The target is an Arm DNA-binding domain-containing protein from Aeromonas: MPLTDTKLRALYGKPYFGKTELSDRDGLSARVTERGTITWQYRYRWQGKAARLKIGRYPDLKLADARALIPAIRGALERNEHPRVFWDKLHQKHDVTLKQCCEHFREHHLPKLRPRTVMLYKHTMQRYFEPLFIGIPVEQIPFSSWLEWFDKIGKKKRKNEGHLLRRLKSILSFCIRRNRISGSPVSFEFHSLYPLLLMCLSGELCCISKSTLLSLKV

The starting design is a 70-residue minibinder: SPEIERLLRLMENSRKEFARNLAKYRRKMRKKGGKKPSKKDRRLLRAIIMFNRGRMGGYRRRLRRELRKQ

Predicted structure:
Amino acid sequence: MPLTDTKLRALYGKPYFGKTELSDRDGLSARVTERGTITWQYRYRWQGKAARLKIGRYPDLKLADARALIPAIRGALERNEHPRVFWDKLHQKHDVTLKQCCEHFREHHLPKLRPRTVMLYKHTMQRYFEPLFIGIPVEQIPFSSWLEWFDKIGKKKRKNEGHLLRRLKSILSFCIRRNRISGSPVSFEFHSLYPLLLMCLSGELCCISKSTLLSLKV
Amino acid sequence: SPEIERLLRLMENSRKEFARNLAKYRRKMRKKGGKKPSKKDRRLLRAIIMFNRGRMGGYRRRLRRELRKQ
């Protein structure tokens, strides 16, 4: 019987004394520990031998995300590429640039949006994001460089400043979510993109708690 | 491991950047002579905090993953 999001939420982080491996579909299964840790596995056969490939953990990789990775792994099997070799290649570290984030967003997310929105994103990425910080990995861009850029777009009194920040946040959020699927040739670490998301929200910082502010006085 | 060493260097560089940015902010507040921080000042401080928190969180997660590989 296939797994559900409801069942996984009920199991996660709670004492568990049932079957340690719960099957889904197409070779996907969830391994559940007594403490409610849930690990995704893909079961396959290689040259007549049964094997398993660990592909992630719930909830970092949710059910839909885990299922979305199976076709790529099965494709590797069909090409006679060992699933472990394929998986290791896919998870090689990539120092990703903002241009690569835009390229990923264009390829995998824009087709789902309305035509006018697609046009606005294509223009914004081409004009403002793809030329920005060329060749520099996103995680290595200094805080001061981001501040300079924000000041620059604000000083020009651009009517679209809010739209630029909203679109940047959308692109980075998508790329963070995409990394959790791990089905892309470009792998984004969630936390390596998180500072950019916070920078995009900096104008809306009224939600920072007093306790966070007080800890900085030390 | 070269990856672990790289991550440790990145974390140290981020810690130093955070300290520098806080020092700049504190100097700005001292120059104001006790006047209340402006809305922009509060936004800047929050941005400094959240940027550091996010980046360090990312490096710690990556380091943990690398350590599991042995």
């Amino acid at each position: 019987m296939p797994l559900t999001d409801t069942k996984l939420r009920a199991l996660y982080g709670k004492p568990y004394f049932g079957k340690t491996e719960l099957s889904d579909r197409d070779g996907l299964s969830a391994r559940v520990t007594e403490r409610g840790t849930i690990t995704w596995q893909y079961r396959y056969r290689w040259q007549g031998k049964a094997a398993r490939l660990k592909i992630g953990r719930y909830p970092d990789l949710k059910l839909a995300d885990a299922r979305a990775l199976i076709p790529a792994i099965r494709g590797a099997l069909e090409r006679n590429e060992h699933p472990r070799v394929f998986w290791d290649k896919l998870h090689q570290k990539h120092d990703v640039t903002l241009k690569q984030c835009c390229e990923h967003f264009r390829e995998h997310h824009l087709p789902k949006l309305r035509p006018r929105t697609v046009m606005l994103y294509k223009h914004t990425m081409q004009r403002y994001f793809e030329p920005l910080f060329i060749g520099i990995p996103v995680e290595q861009i200094p805080f001061s460089s981001w501040l300079e850029w924000f000041d620059k777009i604000g000083k020009k009194k651009r009517k679209n400043e809010g739209h630029l920040l909203r679109r940047l946040k959308s692109i980075l959020s998508f790329c963070i979510r995409r990394n959790r699927i791990s089905g892309s040739p470009v792998s984004f670490e969630f936390h390596s993109l998180y500072p950019l998301l916070l920078m995009c929200l900096s104008g809306e910082l009224c939600c920072i708690s007093k306790s966070t502010l007080l800890s900085l006085k030390v | 491991s070269p990856e672990i060493e790289r991550l440790l260097r990145l974390m140290e560089n981020s810690r130093k950047e955070f300290a520098r940015n806080l020092a700049k902010y504190r100097r700005k507040m001292r120059k104001k002579g006790g006047k209340k921080p402006s809305k922009k000042d509060r936004r800047l401080l929050r941005a400094i905090i959240m940027f550091n928190r996010g980046r360090m969180g990312g490096y710690r997660r990556r380091l943990r993953r690398e350590l599991r590989k042995q």

The site pairs a hydrophobic patch, including target F143, W146, L196 and M199, with acidic residues such as D95, E139, E189 and E204. The binder meets it mainly through its second helix. Every structure and every effect on binding described here is computed rather than measured. Each mutant is made from, and compared with, the best design so far, called the baseline.

## R53→H

Problem: Is R53→H worth making in the binder?

Solution: Probably not; binding is predicted to fall sharply. R53, on helix 2, has no stable contact with the target, yet the histidine mutant cannot be placed reliably. The contacts do not explain this, and arginine stays.

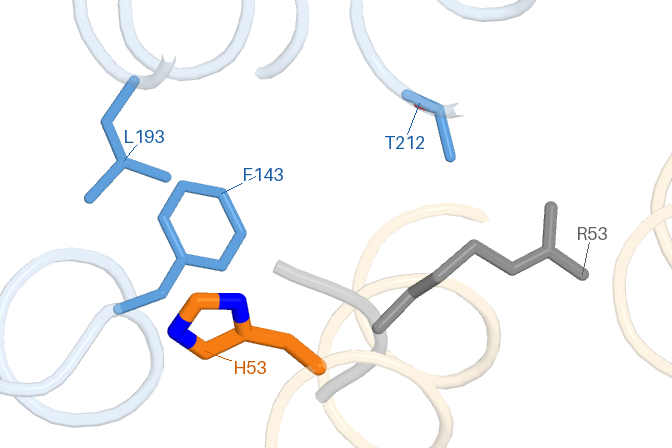
Binder R53→H, with the old side chain gray, the new one orange and target F143, L193 and T212 blue. Each close-up shows one of several predicted models, with close polar atoms joined by dashes; a bond that most other predictions lack is treated as absent in the text.

## L44→E

Problem: Should the L44→E mutant count as an upgrade or a downgrade?

Solution: A predicted downgrade, so leucine stays. L44, on helix 2, rests against target F143, and with glutamate no convincing binding arrangement emerges. A charged carboxylate is probably a poor substitute for leucine beside an aromatic ring.

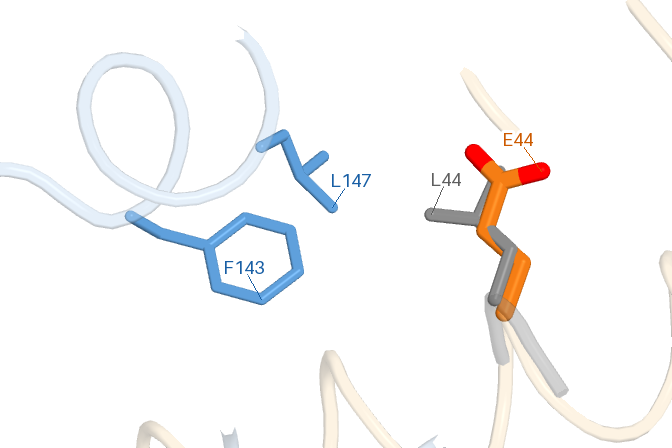
Binder L44→E laid onto the baseline pose, with target F143 and L147.

## R55→L

Problem: What does R55→L do to complex formation?

Solution: Complex formation is predicted to be strongly disfavoured. R55, on helix 2, hydrogen-bonds to the backbone of target E139 and I141 and leans on target P195. Leucine's side chain cannot make those bonds, which may be why the mutant's placement is uncertain. The baseline is unchanged.

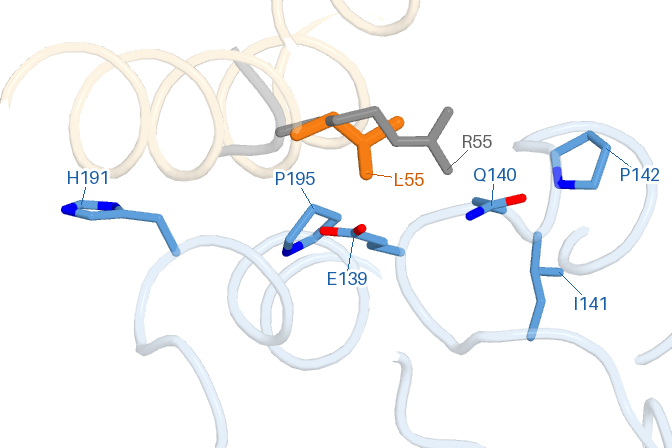
Binder R55→L laid onto the baseline pose, with target residues including E139, I141 and P195.

## I48→M

Problem: Is I48→M expected to raise or lower affinity?

Solution: It is expected to raise it, and this mutant becomes the baseline. Both side chains sit against target F143 from helix 2, though the binder's pose shifts. Flexible, unbranched methionine may fit the ring more comfortably than isoleucine.

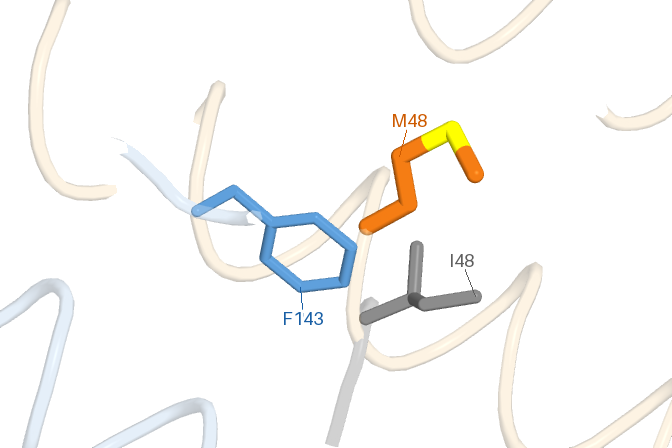
Binder I48→M with target F143.

## N21→D and N52→H

Problem: Gain, loss or no change from N21→D with N52→H?

Solution: A predicted gain, and both are carried forward. Binder position 21, on helix 1, only grazes target F143 before and after. On helix 2, H52 brushes the same ring, where N52 has no lasting contact. Such light touches explain little, and neither mutation can be credited alone.

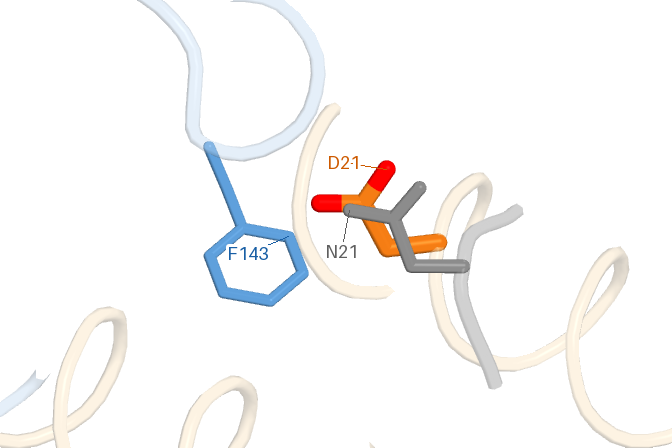
Binder N21→D with target F143.

## M56→Q

Problem: Is M56→Q a worthwhile change?

Solution: Probably, yes. A gain in binding is predicted, and Q56 joins the baseline. Neither residue at this helix 2 position holds a target contact, but the binder repositions. Its R43 now meets target E204, its R46 forms a salt bridge with that glutamate, and its F51 reaches target P142. Binder L44 and Y59 stop packing against target L147 and E139, respectively. The benefit seems indirect.

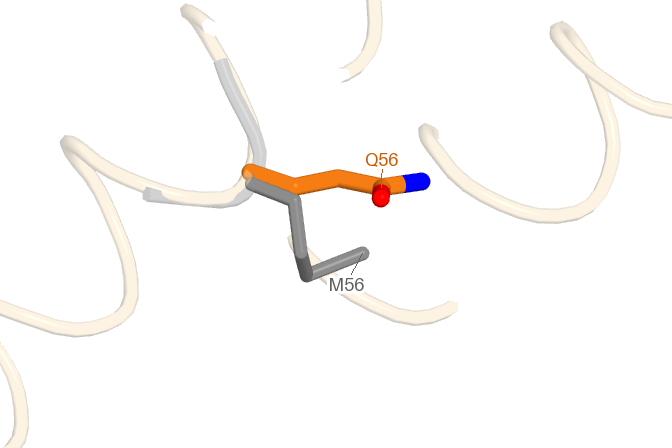
Binder M56→Q, with the old binder laid onto the new pose and no target residue close enough to draw.

## F51→T

Problem: Is the F51→T mutant a step up or down from the baseline?

Solution: A large predicted step down, so F51 stays. From helix 2, its ring nestles among target P142, F143, W146, S192 and L196. The mutant has no dependable pose, plausibly because small, polar threonine cannot fill this mostly hydrophobic space.

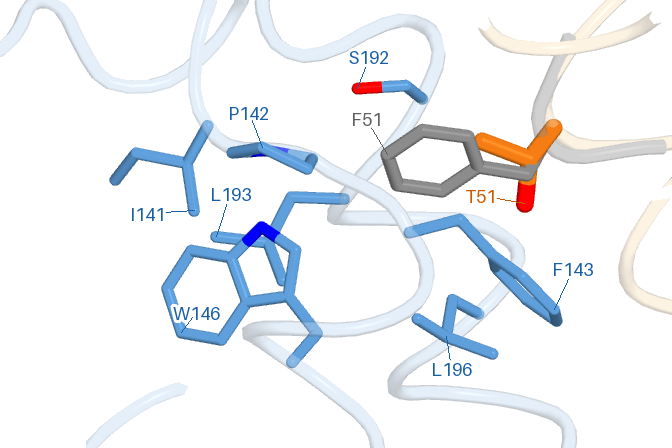
Binder F51→T laid onto the baseline pose, with target residues including P142, F143, W146 and L196.

## R65→Y

Problem: How does R65→Y affect complex formation?

Solution: Complex formation is predicted to be disfavoured, and arginine is kept. R65, late in helix 2, forms a salt bridge with target E189. Tyrosine instead lies against target G183, S184 and P185. The pose shifts, with binder R43 replacing R46 in the salt bridge to target E204, and binder A47 and M50 leaving target M199. The new contacts apparently do not repay the losses.

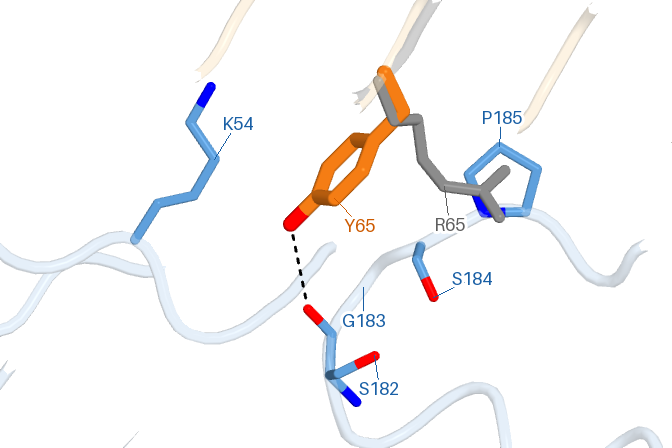
Binder R65→Y, with the old binder laid onto the new pose and target residues including G183, S184 and P185.

## K24→M

Problem: Should we expect K24→M to enhance or reduce affinity?

Solution: A reduction is expected, so lysine stays. Neither side chain steadily contacts the target from helix 1. In the shifted pose, binder R62 gains a salt bridge to target E139, but binder R55 loses its hydrogen bond to target I141, and binder R65 approaches the like-charged target K93. These last two changes may contribute to the loss.

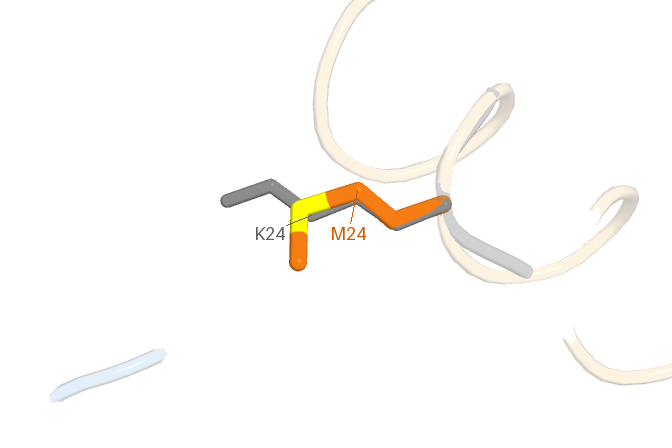
Binder K24→M, with the old binder laid onto the new pose and no target residue near enough to show.

## R6→N

Problem: Gain, loss or no change from R6→N?

Solution: A predicted loss, and the baseline stands. R6, on helix 1, forms a salt bridge with target D95, while the shorter, neutral asparagine finds no steady partner. The binder shifts, and its R62 also loses a salt bridge to that aspartate. Charge pairing here probably helps hold the binder in place.

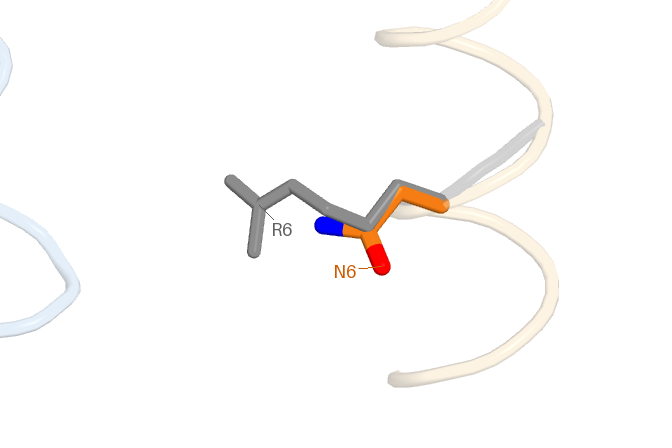
Binder R6→N, with the old binder laid onto the new pose and no target residue within drawing range.

## F51→H

Problem: Is F51→H worth adopting?

Solution: Probably not; a steep fall in binding is predicted, and F51 remains. Histidine keeps a ring at this position, but the mutant cannot be positioned with confidence. Being smaller and more polar, it likely cannot reproduce phenylalanine's fit against target F143, W146 and L196.

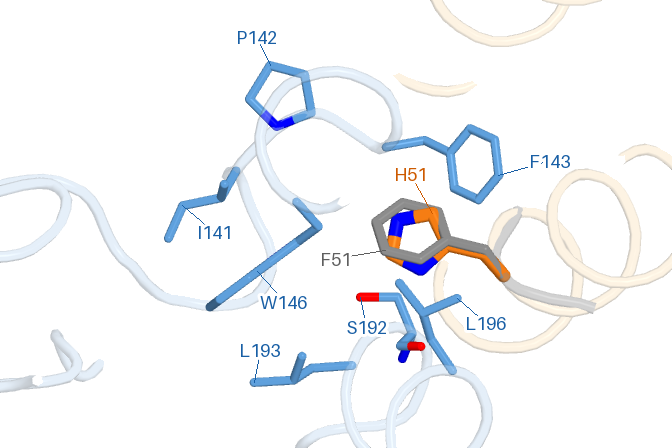
Binder F51→H laid onto the baseline pose, with target residues including F143, W146 and L196.

## K24→W and F51→L

Problem: Is K24→W with F51→L an upgrade or a downgrade?

Solution: A large predicted downgrade, and neither is kept. In the baseline, binder K24 has no regular target partner, while F51 sits in the hydrophobic patch. The mutant yields no trustworthy pose. Leucine is hydrophobic but lacks phenylalanine's broad, flat face, which may matter, though tryptophan could also be responsible.

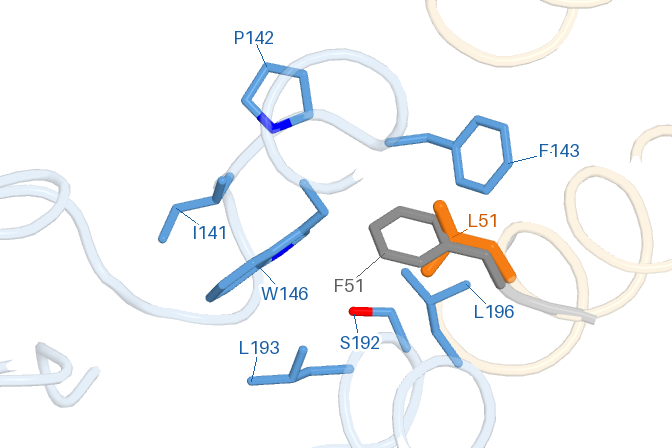
Binder F51→L laid onto the baseline pose, with target residues including F143, W146 and S192.

## D21→I

Problem: What happens to complex formation with D21→I?

Solution: It is predicted to be strongly disfavoured, so D21 stays. Isoleucine packs against target F143, which aspartate only skims. But the binder moves, and despite some new contacts, its R46 loses the salt bridge to target E204 and its A47 and M50 leave target M199. Closer local packing may come at the expense of the overall fit.

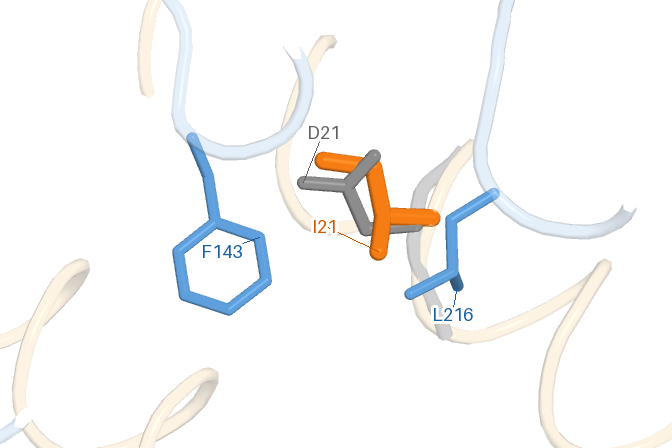
Binder D21→I with target F143 and L216.

## D21→E and G54→I

Problem: Is D21→E with G54→I expected to strengthen or weaken binding?

Solution: It is expected to weaken binding greatly, and both are dropped. Binder position 21 trades a faint touch on target F143 for one on S144. On helix 2, G54 grazes target H191 and S192, whereas isoleucine presses against S192. The pose shifts, gaining a salt bridge to target E139 but losing those from binder R46 and R62 to target E204 and D95. Added bulk may displace the helix, though the two mutations cannot be separated.

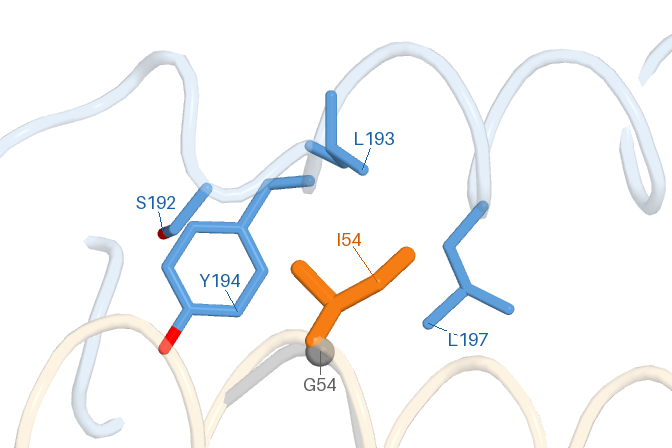
Binder G54→I, with the old binder laid onto the new pose and target S192, L193, Y194 and L197.

## R46→L and G54→I

Problem: Gain, loss or no change from R46→L with G54→I?

Solution: A large predicted loss, so the baseline holds. On helix 2, L46 meets target L213 in place of arginine's salt bridge to target E204. Binder I54 lies against target L193, and in the shifted pose binder F51 leaves target S192. The missing charge, the bulk replacing glycine, or both could be at fault.

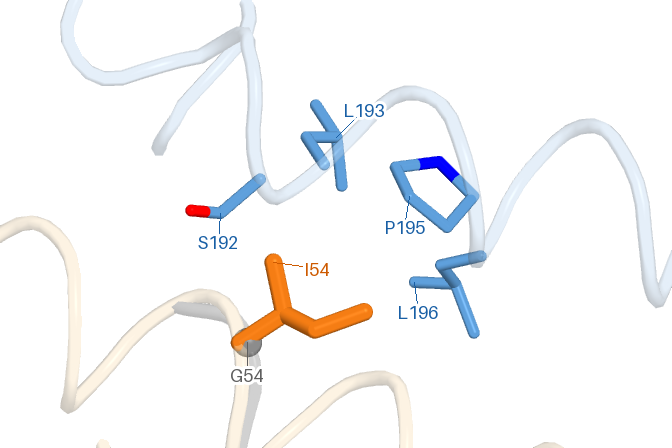
Binder G54→I, with the old binder laid onto the new pose and target S192, L193, P195 and L196.

## The final design

The best design carries N21→D, I48→M, N52→H and M56→Q. It has a confidently modelled interface and is predicted to bind far better than the start.

Its sequence is: SPEIERLLRLMENSRKEFARDLAKYRRKMRKKGGKKPSKKDRRLLRAMIMFHRGRQGGYRRRLRRELRKQ

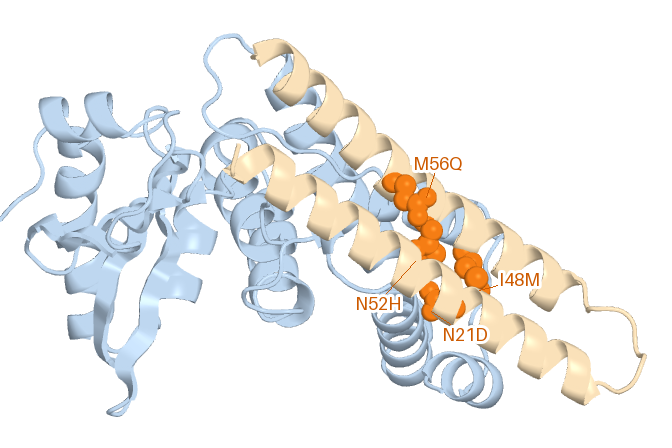
The final complex, with the target pale blue, the binder pale orange and side chains that differ from the start as orange spheres.

## What this target wants

The predictions favour phenylalanine at binder position 51, set against target P142, F143, W146, S192 and L196. Around it they favour hydrophobic side chains, with binder L44, A47 and M48 covering target F143, and binder A47 and M50 covering target M199.

Arginines supply much of the polar interface. Binder R55 hydrogen-bonds to the target backbone, R6 and R62 pair with target D95, R46 with target E204, and R65 with target E189.

The predictions argue against smaller polar residues at binder position 51, an acid at 44, isoleucine at 21, and replacing the arginines at 6, 55 or 65. Bulk at 54 is suspect, though never tested alone. They also favour binder K24, R53 and Q56 over the alternatives tried, so a position without a steady target contact is not necessarily free to change.